Nanobody variants against the toxin RelE

The target is the bacterial addiction module toxin RelE.

Target sequence: MYEIEFSVKAAKTYLNLPKKFREKIDKKLNLLAENPYTKYNNAKPLKGVSSCYRLRIGDWRIIYEVINSKLKIYVIKIGLRKEVYK

Starting nanobody, numbered sequentially along the chain: QLQLVESGGGLVQAGGSMRLSCAASGFIIGFIMGWHRQAPGKQRELVAKIRNTTPYYDDSVKGRFTISRDNTKNTVYLQMNSLKVEDTAVYYCAAKFGYLRGGPIYWGQGTQVTVSS

Structure prediction before any mutation:
């Protein structure tokens, strides 16, 4: 089972989100932690960036990296789709 | 700045049961919740912790204690069965944001559990 870790920036965004949205994020991250490569709706690899993916929840995106050597999922950014890819 | 308040401690005979509760002042979703204990003259030690739905137990309490959480009530519980005199301690609720390394640990003020023979 993969361990989930957030960047400091992602953690600050997460903690400022409404409770019901944090619950949606946690459910999706639990599924990723069990198997990061099982196809889920709304998760796609990032073009041109190895081992990085985006997970979609409504207008929001979660950008994360899968680090297989450490069994870790590192959440880089959480943000609106218009802002998160910068 | 998550505040934690423990309750449910007291005096119980060996072999008995007791349930501790910990009420948080804010959302516990995303936090690793735990119970530590400190006996007189000893260092505070981890008893149990729970990340999401996955618990961990110290070997000294495994099979006797059960940690659980209710994220809608922002409360965590410790069900203690088959209590022994060596379980006598002040029990502390603890919380740590589960997605950061090296972040702060929030502590309650503790509740006394005394197990008499």

All structures and binding outcomes described here are computed, not measured.

Trial 1. Changing the binder's isoleucine 29 to tryptophan and phenylalanine 31 to tryptophan gives a variant that ranks lower than the starting design, the initial baseline. In the binder's CDR1, Ile29 lies against target Lys19, Arg22 and Glu23, while Phe31 only grazes target Leu15. The variant cannot be placed reliably on the target. The larger rings may crowd this helical surface, but their effects cannot be separated.

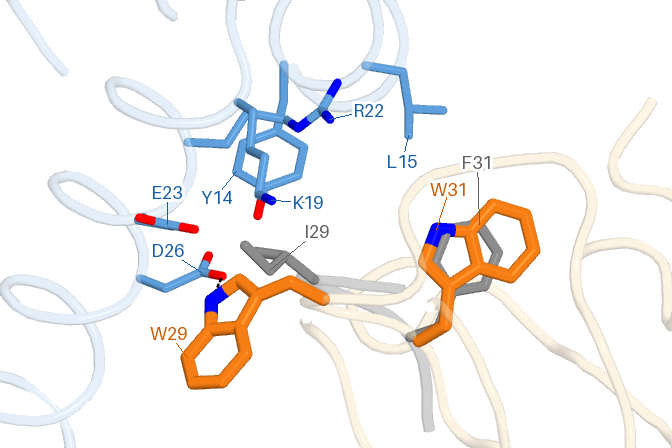
Isoleucine 29 to tryptophan and phenylalanine 31 to tryptophan, with old side chains gray, new ones orange, and target residues, including Leu15, Lys19, Arg22 and Glu23, blue. The close-ups each come from a single predicted structure, whose polar contacts are dashed; some don't hold up in repeat predictions, and the text doesn't count them.

Trial 2. With phenylalanine 27 to tyrosine and tyrosine 99 to phenylalanine, the nanobody is predicted to bind worse. In the baseline, Phe27 of CDR1 rests on target Lys19 and Arg22. Tyr99 of CDR3 sits against target Ile4, Phe6 and Tyr14, pairs its backbone with that of Phe6, and hydrogen-bonds to Asp26. Losing the hydroxyl at 99 plausibly costs that last bond, though the variant's pose is uncertain and either edit could be responsible.

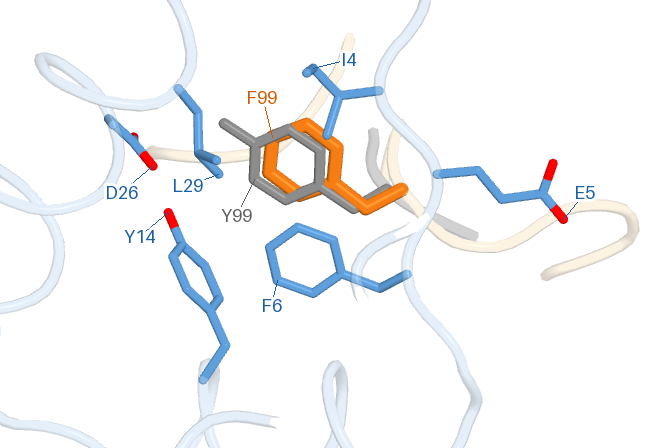
Tyrosine 99 to phenylalanine, near target Ile4, Phe6, Tyr14 and Asp26.

Trial 3. Arginine 101 to isoleucine, in CDR3, is disfavored by the calculation. The arginine leans on target Glu5 but also lies near the like charge of target Lys72. Isoleucine removes that possible repulsion, yet no dependable pose emerges. A long, positive side chain may be worth more beside this acidic strand than the nearby lysine costs.

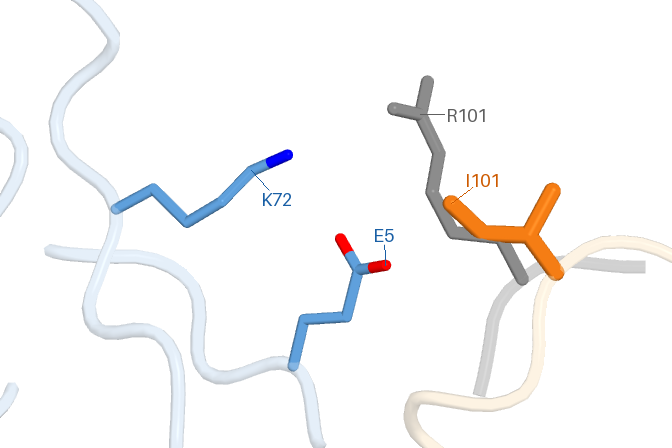
Arginine 101 to isoleucine, laid onto the earlier design's pose, with target Glu5 and Lys72.

Trial 4. Arginine 101 to valine comes out behind in the prediction. The arginine's contact with target Glu5 again gives way to an uncertain complex. Both branched hydrophobic replacements lose ground, which suggests that reach or charge matters here.

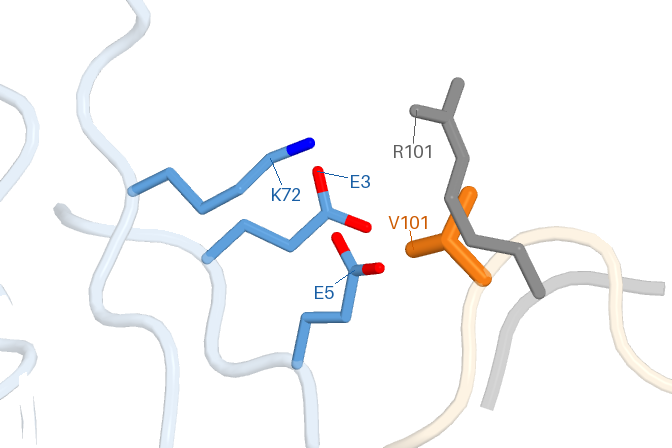
Arginine 101 to valine, with target Glu3, Glu5 and Lys72.

Trial 5. Phenylalanine 27 to aspartate, together with phenylalanine 31 to tyrosine, is predicted to bind far better. Binder position 27 trades ring packing on target Lys19 and Arg22 for a salt bridge with Arg22, a natural match for this basic patch. Tyr31 only brushes target Leu15, as its predecessor does, and binder Leu100 loses contact with target Val8. The salt bridge is the most visible gain, but this trial isolates neither edit. Both enter the baseline.

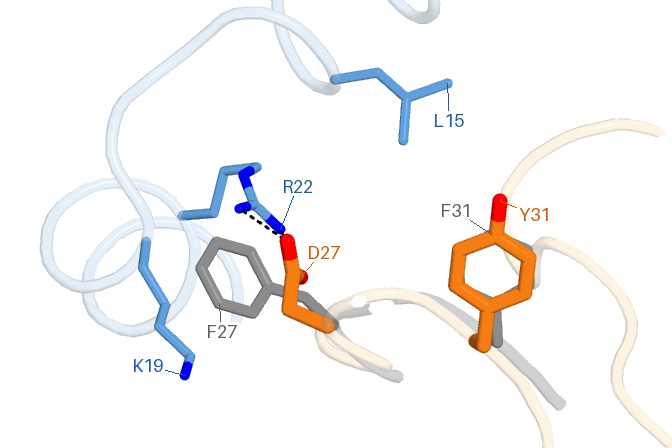
Phenylalanine 27 to aspartate and phenylalanine 31 to tyrosine, with target Leu15, Lys19 and Arg22.

Trial 6. Glycine 98 to glutamine, in CDR3, ranks higher and is carried forward. The glycine scarcely reaches target Ile4, and the glutamine makes only glancing contact with target Ile4 and Asp26. Binder Arg101 meanwhile stops packing against target Glu5. These contacts do not explain the gain.

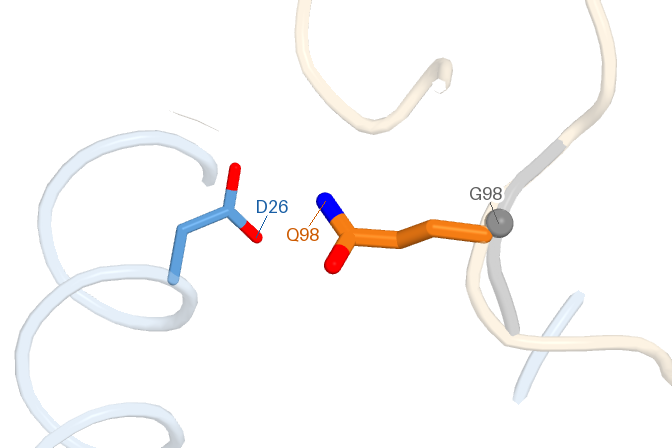
Glycine 98 to glutamine, beside target Asp26.

Trial 7. Changing aspartate 27 to phenylalanine is expected to give a weaker binder. The aspartate touches target Lys19 and forms a salt bridge with Arg22, whereas the ring covers Pro18, Lys19 and Arg22 without pairing any charge. Binder Tyr31 also settles onto target Leu15, and binder Phe97 onto target Phe6. With this ring, the extra packing apparently does not repay the lost salt bridge.

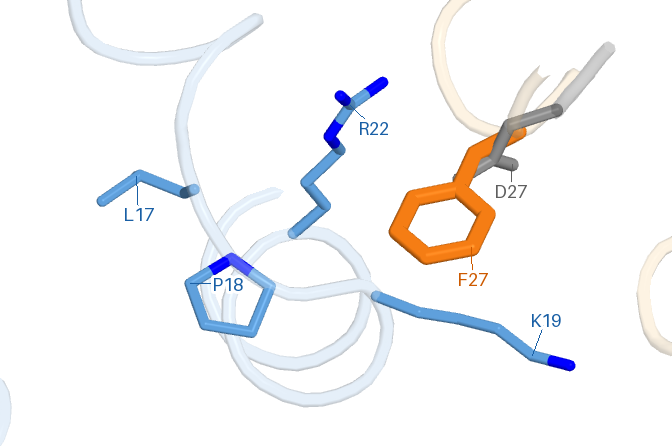
Aspartate 27 to phenylalanine, with target Pro18, Lys19 and Arg22.

Trial 8. Phenylalanine 97 to tryptophan ranks lower. This CDR3 ring occupies a hydrophobic patch formed by target Ala11, Tyr14 and Leu15. Tryptophan keeps those contacts and reaches target Phe6, and binder Gly30 gains a backbone hydrogen bond to target Asp26. However, binder Ile29 loses its backbone hydrogen bond to target Arg22, and binder Leu100 leaves target Ala11. The larger ring seems to fit only by shifting other parts of the interface.

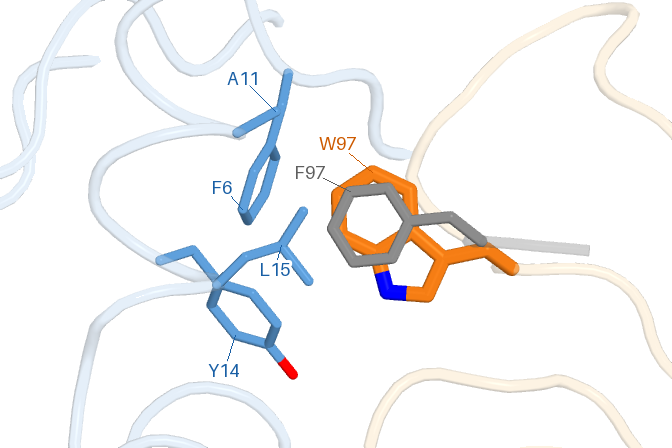
Phenylalanine 97 to tryptophan, among target Phe6, Ala11, Tyr14 and Leu15.

Trial 9. Isoleucine 29 to aspartate is strongly disfavored by the calculation. The isoleucine spans target Lys19, Arg22 and Glu23 and makes a backbone hydrogen bond to Arg22. Aspartate keeps the Lys19 contact and forms a salt bridge with Arg22, but gives up the backbone bond and sits near the negative Glu23. Repulsion and reduced packing probably outweigh the new charge pair, so a salt bridge has to be judged with its neighbors.

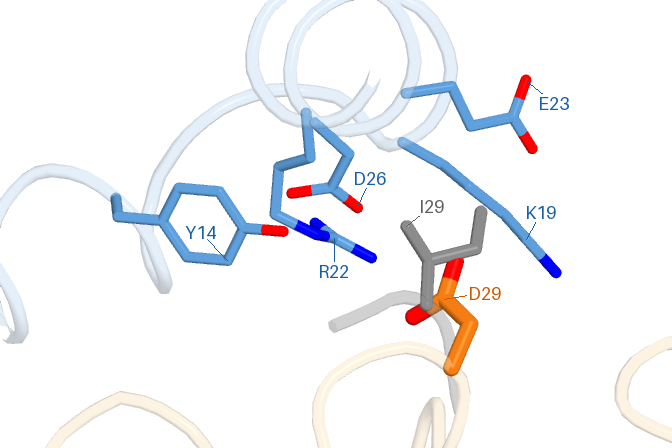
Isoleucine 29 to aspartate, with target Lys19, Arg22 and Glu23.

Trial 10. Combining aspartate 27 to phenylalanine with arginine 101 to valine leaves the design far behind in the prediction. In the baseline, Asp27 forms a salt bridge with target Arg22, and Arg101 now has one with target Glu3. The new ring instead lies over target Pro18, Lys19 and Arg22, and the valine meets target Glu5. Binder Tyr31 and Phe97 gain the same packing as in trial 7. The drop is larger than in that trial, which supports a contribution from Arg101.

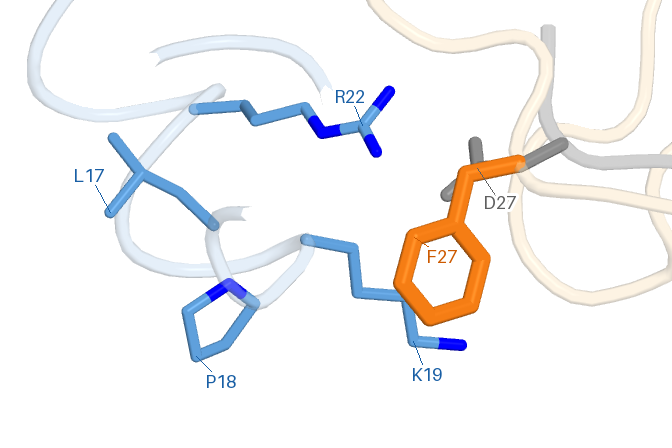
Aspartate 27 to phenylalanine, beside target Leu17, Pro18, Lys19 and Arg22.

Trial 11. With isoleucine 29 to histidine and glycine 30 to methionine, the nanobody is predicted to bind far worse. Histidine keeps contact with target Glu23 and hydrogen-bonds to Asp26, but loses the isoleucine's hold on Lys19 and Arg22. Methionine lies against target Tyr14, Leu15 and Arg22, where glycine only skims Tyr14 and Asp26. Gains elsewhere include a salt bridge from binder Asp27 to target Lys19, while binder Tyr99 parts from target Leu29. The new contacts may not make up for those of Ile29, although the methionine could also be at fault.

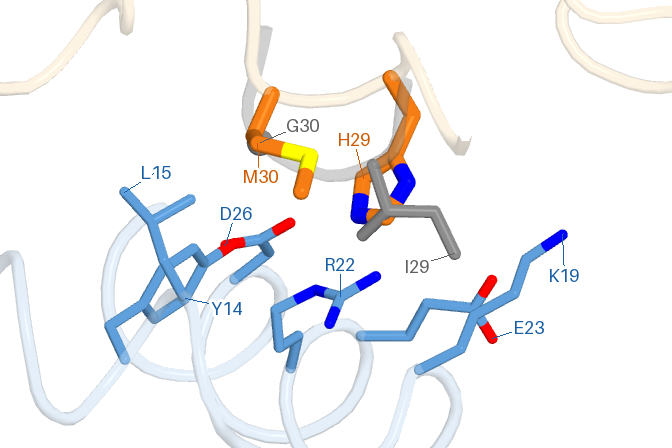
Isoleucine 29 to histidine and glycine 30 to methionine, with target Tyr14, Leu15, Arg22, Glu23 and Asp26.

Trial 12. Isoleucine 29 to asparagine, paired with asparagine 52 to serine, ranks far lower. The baseline's Asn52, in CDR2, is only marginally in touch with target Asp26 and Asn30, whereas Ile29 sits firmly on the target helix. Position 29 is therefore the likelier cause, but with paired edits and no trustworthy pose this remains an inference.

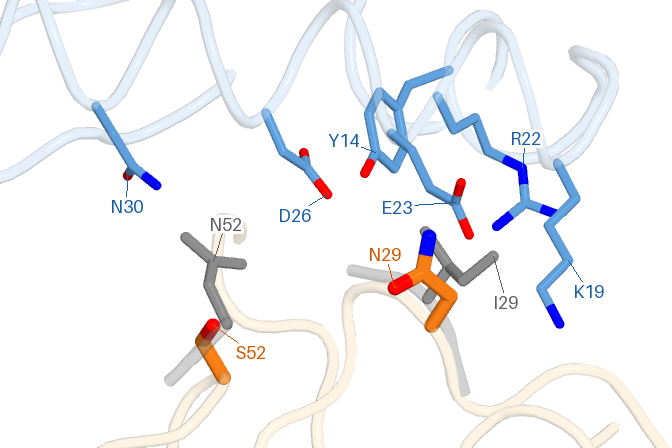
Isoleucine 29 to asparagine and asparagine 52 to serine, with target Lys19, Arg22, Glu23, Asp26 and Asn30.

Trial 13. Aspartate 27 to isoleucine is favored by the calculation and joins the baseline. The salt bridge with target Arg22 gives way to packing across Pro18, Lys19 and Arg22, whose ring and long carbon chains offer nonpolar surface. Binder Tyr31 closes onto target Leu15, binder Phe97 reaches target Phe6, and framework Thr72 gains a backbone hydrogen bond to target Lys19. Phenylalanine makes similar contacts in trial 7, apart from the Thr72 bond, yet ranks below aspartate. Hydrophobicity alone is thus no explanation, and the compact isoleucine may let the nanobody seat more closely.

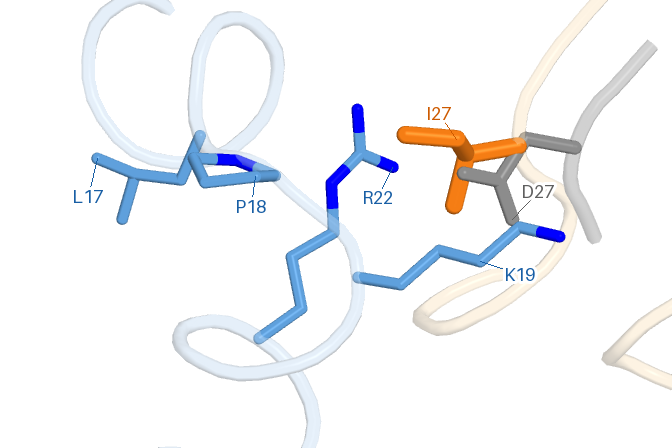
Aspartate 27 to isoleucine, with target Pro18, Lys19 and Arg22.

Trial 14. Isoleucine 29 to arginine is expected to make a much weaker binder. The variant has no well-defined placement, so its contacts are unknown. A long, positive side chain plausibly fits poorly where isoleucine nestles against the positive Lys19 and Arg22 of the target.

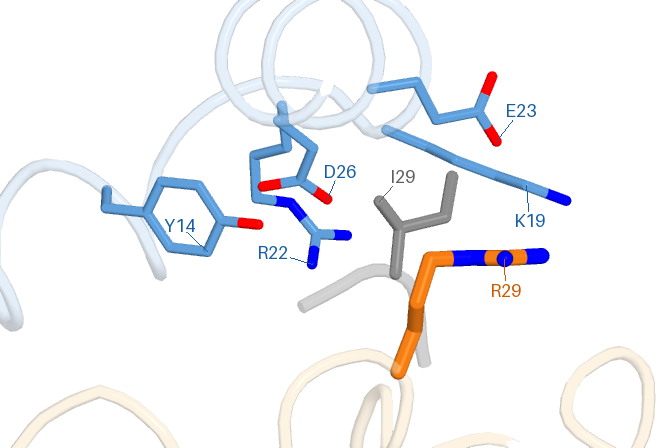
Isoleucine 29 to arginine, with target Lys19, Arg22 and Glu23.

Trial 15. Threonine 53 to serine ranks about level with the baseline. Neither side chain at this CDR2 position makes a lasting contact with the target, which probably explains why removing a methyl group matters so little. The baseline keeps threonine.

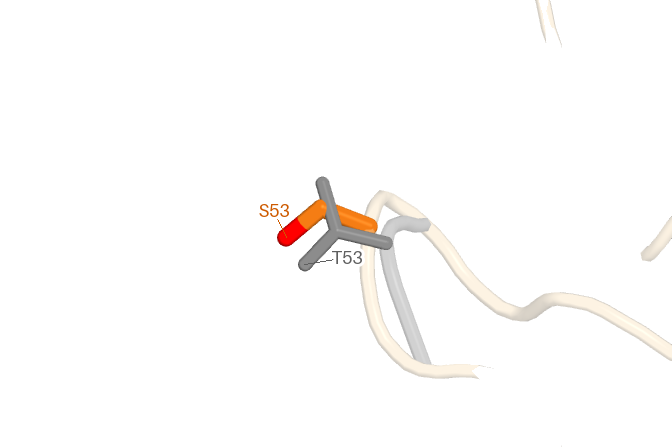
Threonine 53 to serine, with no target residue near enough to be drawn.

Trial 16. Isoleucine 29 to asparagine with tyrosine 99 to phenylalanine comes out far behind in the prediction. The edits remove both the hydrophobic side chain lying on target Lys19, Arg22 and Glu23 and the hydroxyl that can bond to target Asp26. No reliable complex is modelled, and the loss cannot be divided between them.

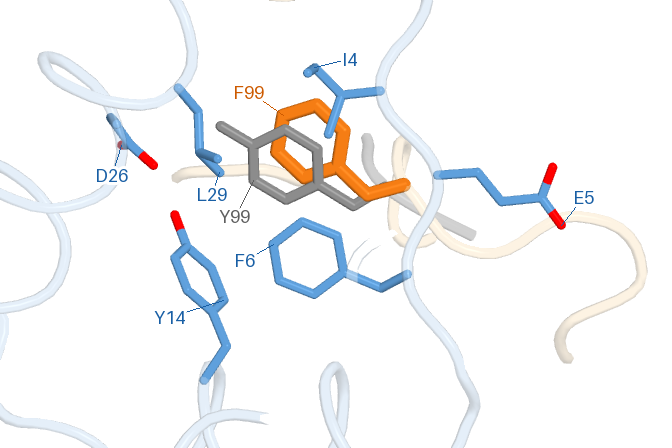
Tyrosine 99 to phenylalanine, among target Ile4, Phe6, Tyr14, Asp26 and Leu29.

Trial 17. Isoleucine 29 to serine is predicted to bind worse. Serine keeps the backbone hydrogen bond to target Arg22 and still touches Arg22 and Glu23. Both it and framework Asn71 gain hydrogen bonds to target Glu23. However, position 29 no longer reaches target Lys19, and binder Ile27 slips off target Pro18. The added polar bonds seem not to replace the lost nonpolar fit.

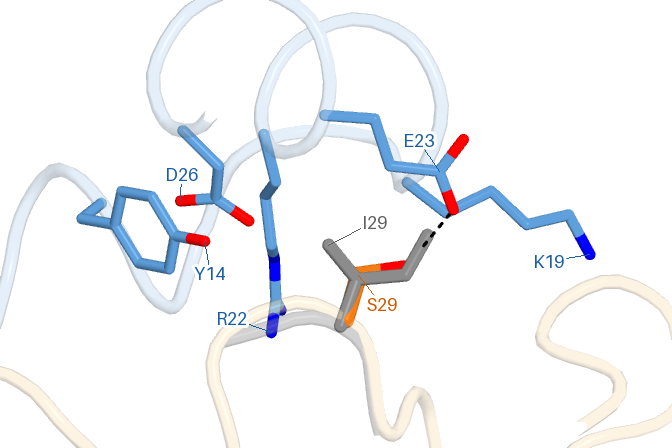
Isoleucine 29 to serine, with target Lys19, Arg22 and Glu23.

The best design is the baseline set in trial 13, which is predicted to bind far better than the start and has a confidently modelled interface. Its net edits are phenylalanine 27 to isoleucine, phenylalanine 31 to tyrosine and glycine 98 to glutamine.

Final sequence: QLQLVESGGGLVQAGGSMRLSCAASGIIIGYIMGWHRQAPGKQRELVAKIRNTTPYYDDSVKGRFTISRDNTKNTVYLQMNSLKVEDTAVYYCAAKFQYLRGGPIYWGQGTQVTVSS

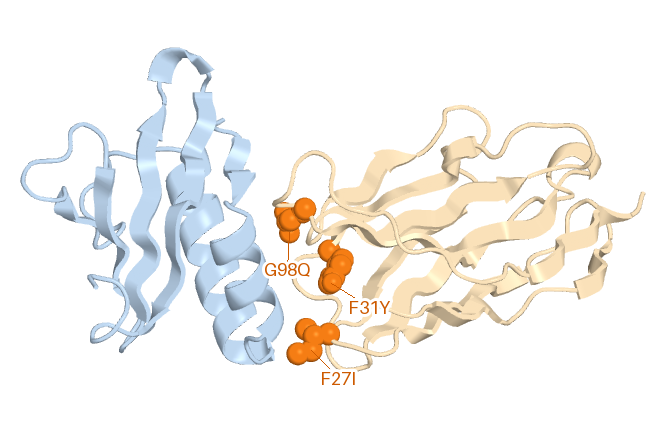
The whole final complex, with the target pale blue, the binder pale orange, and side chains that differ from the start as orange spheres.

Against RelE, the predictions favor compact, branched hydrophobic side chains in CDR1, lying along target Pro18, Lys19, Arg22 and Glu23 despite the charges there. At binder position 27, isoleucine ranks above aspartate, and aspartate above phenylalanine. At 29, every variant that replaces isoleucine ranks lower, with large losses for either charge. Framework Asn71 and Thr72 support this region through backbone hydrogen bonds to target Lys19.

In CDR3, the predictions favor phenylalanine over tryptophan at 97, on target Phe6, Ala11, Tyr14 and Leu15, with binder Leu100 also touching Ala11. They favor arginine at 101, within reach of target Glu3. Binder Tyr99 links the target's strand at Phe6 to its helix at Asp26 and appears worth keeping, although it is never changed alone. Binder Gln98 is favored for no evident reason, and the separate value of Tyr31 is untested. The calculations argue against charged or small polar residues at 29, a bulky ring at 27, a larger ring at 97, and short hydrophobic side chains at 101.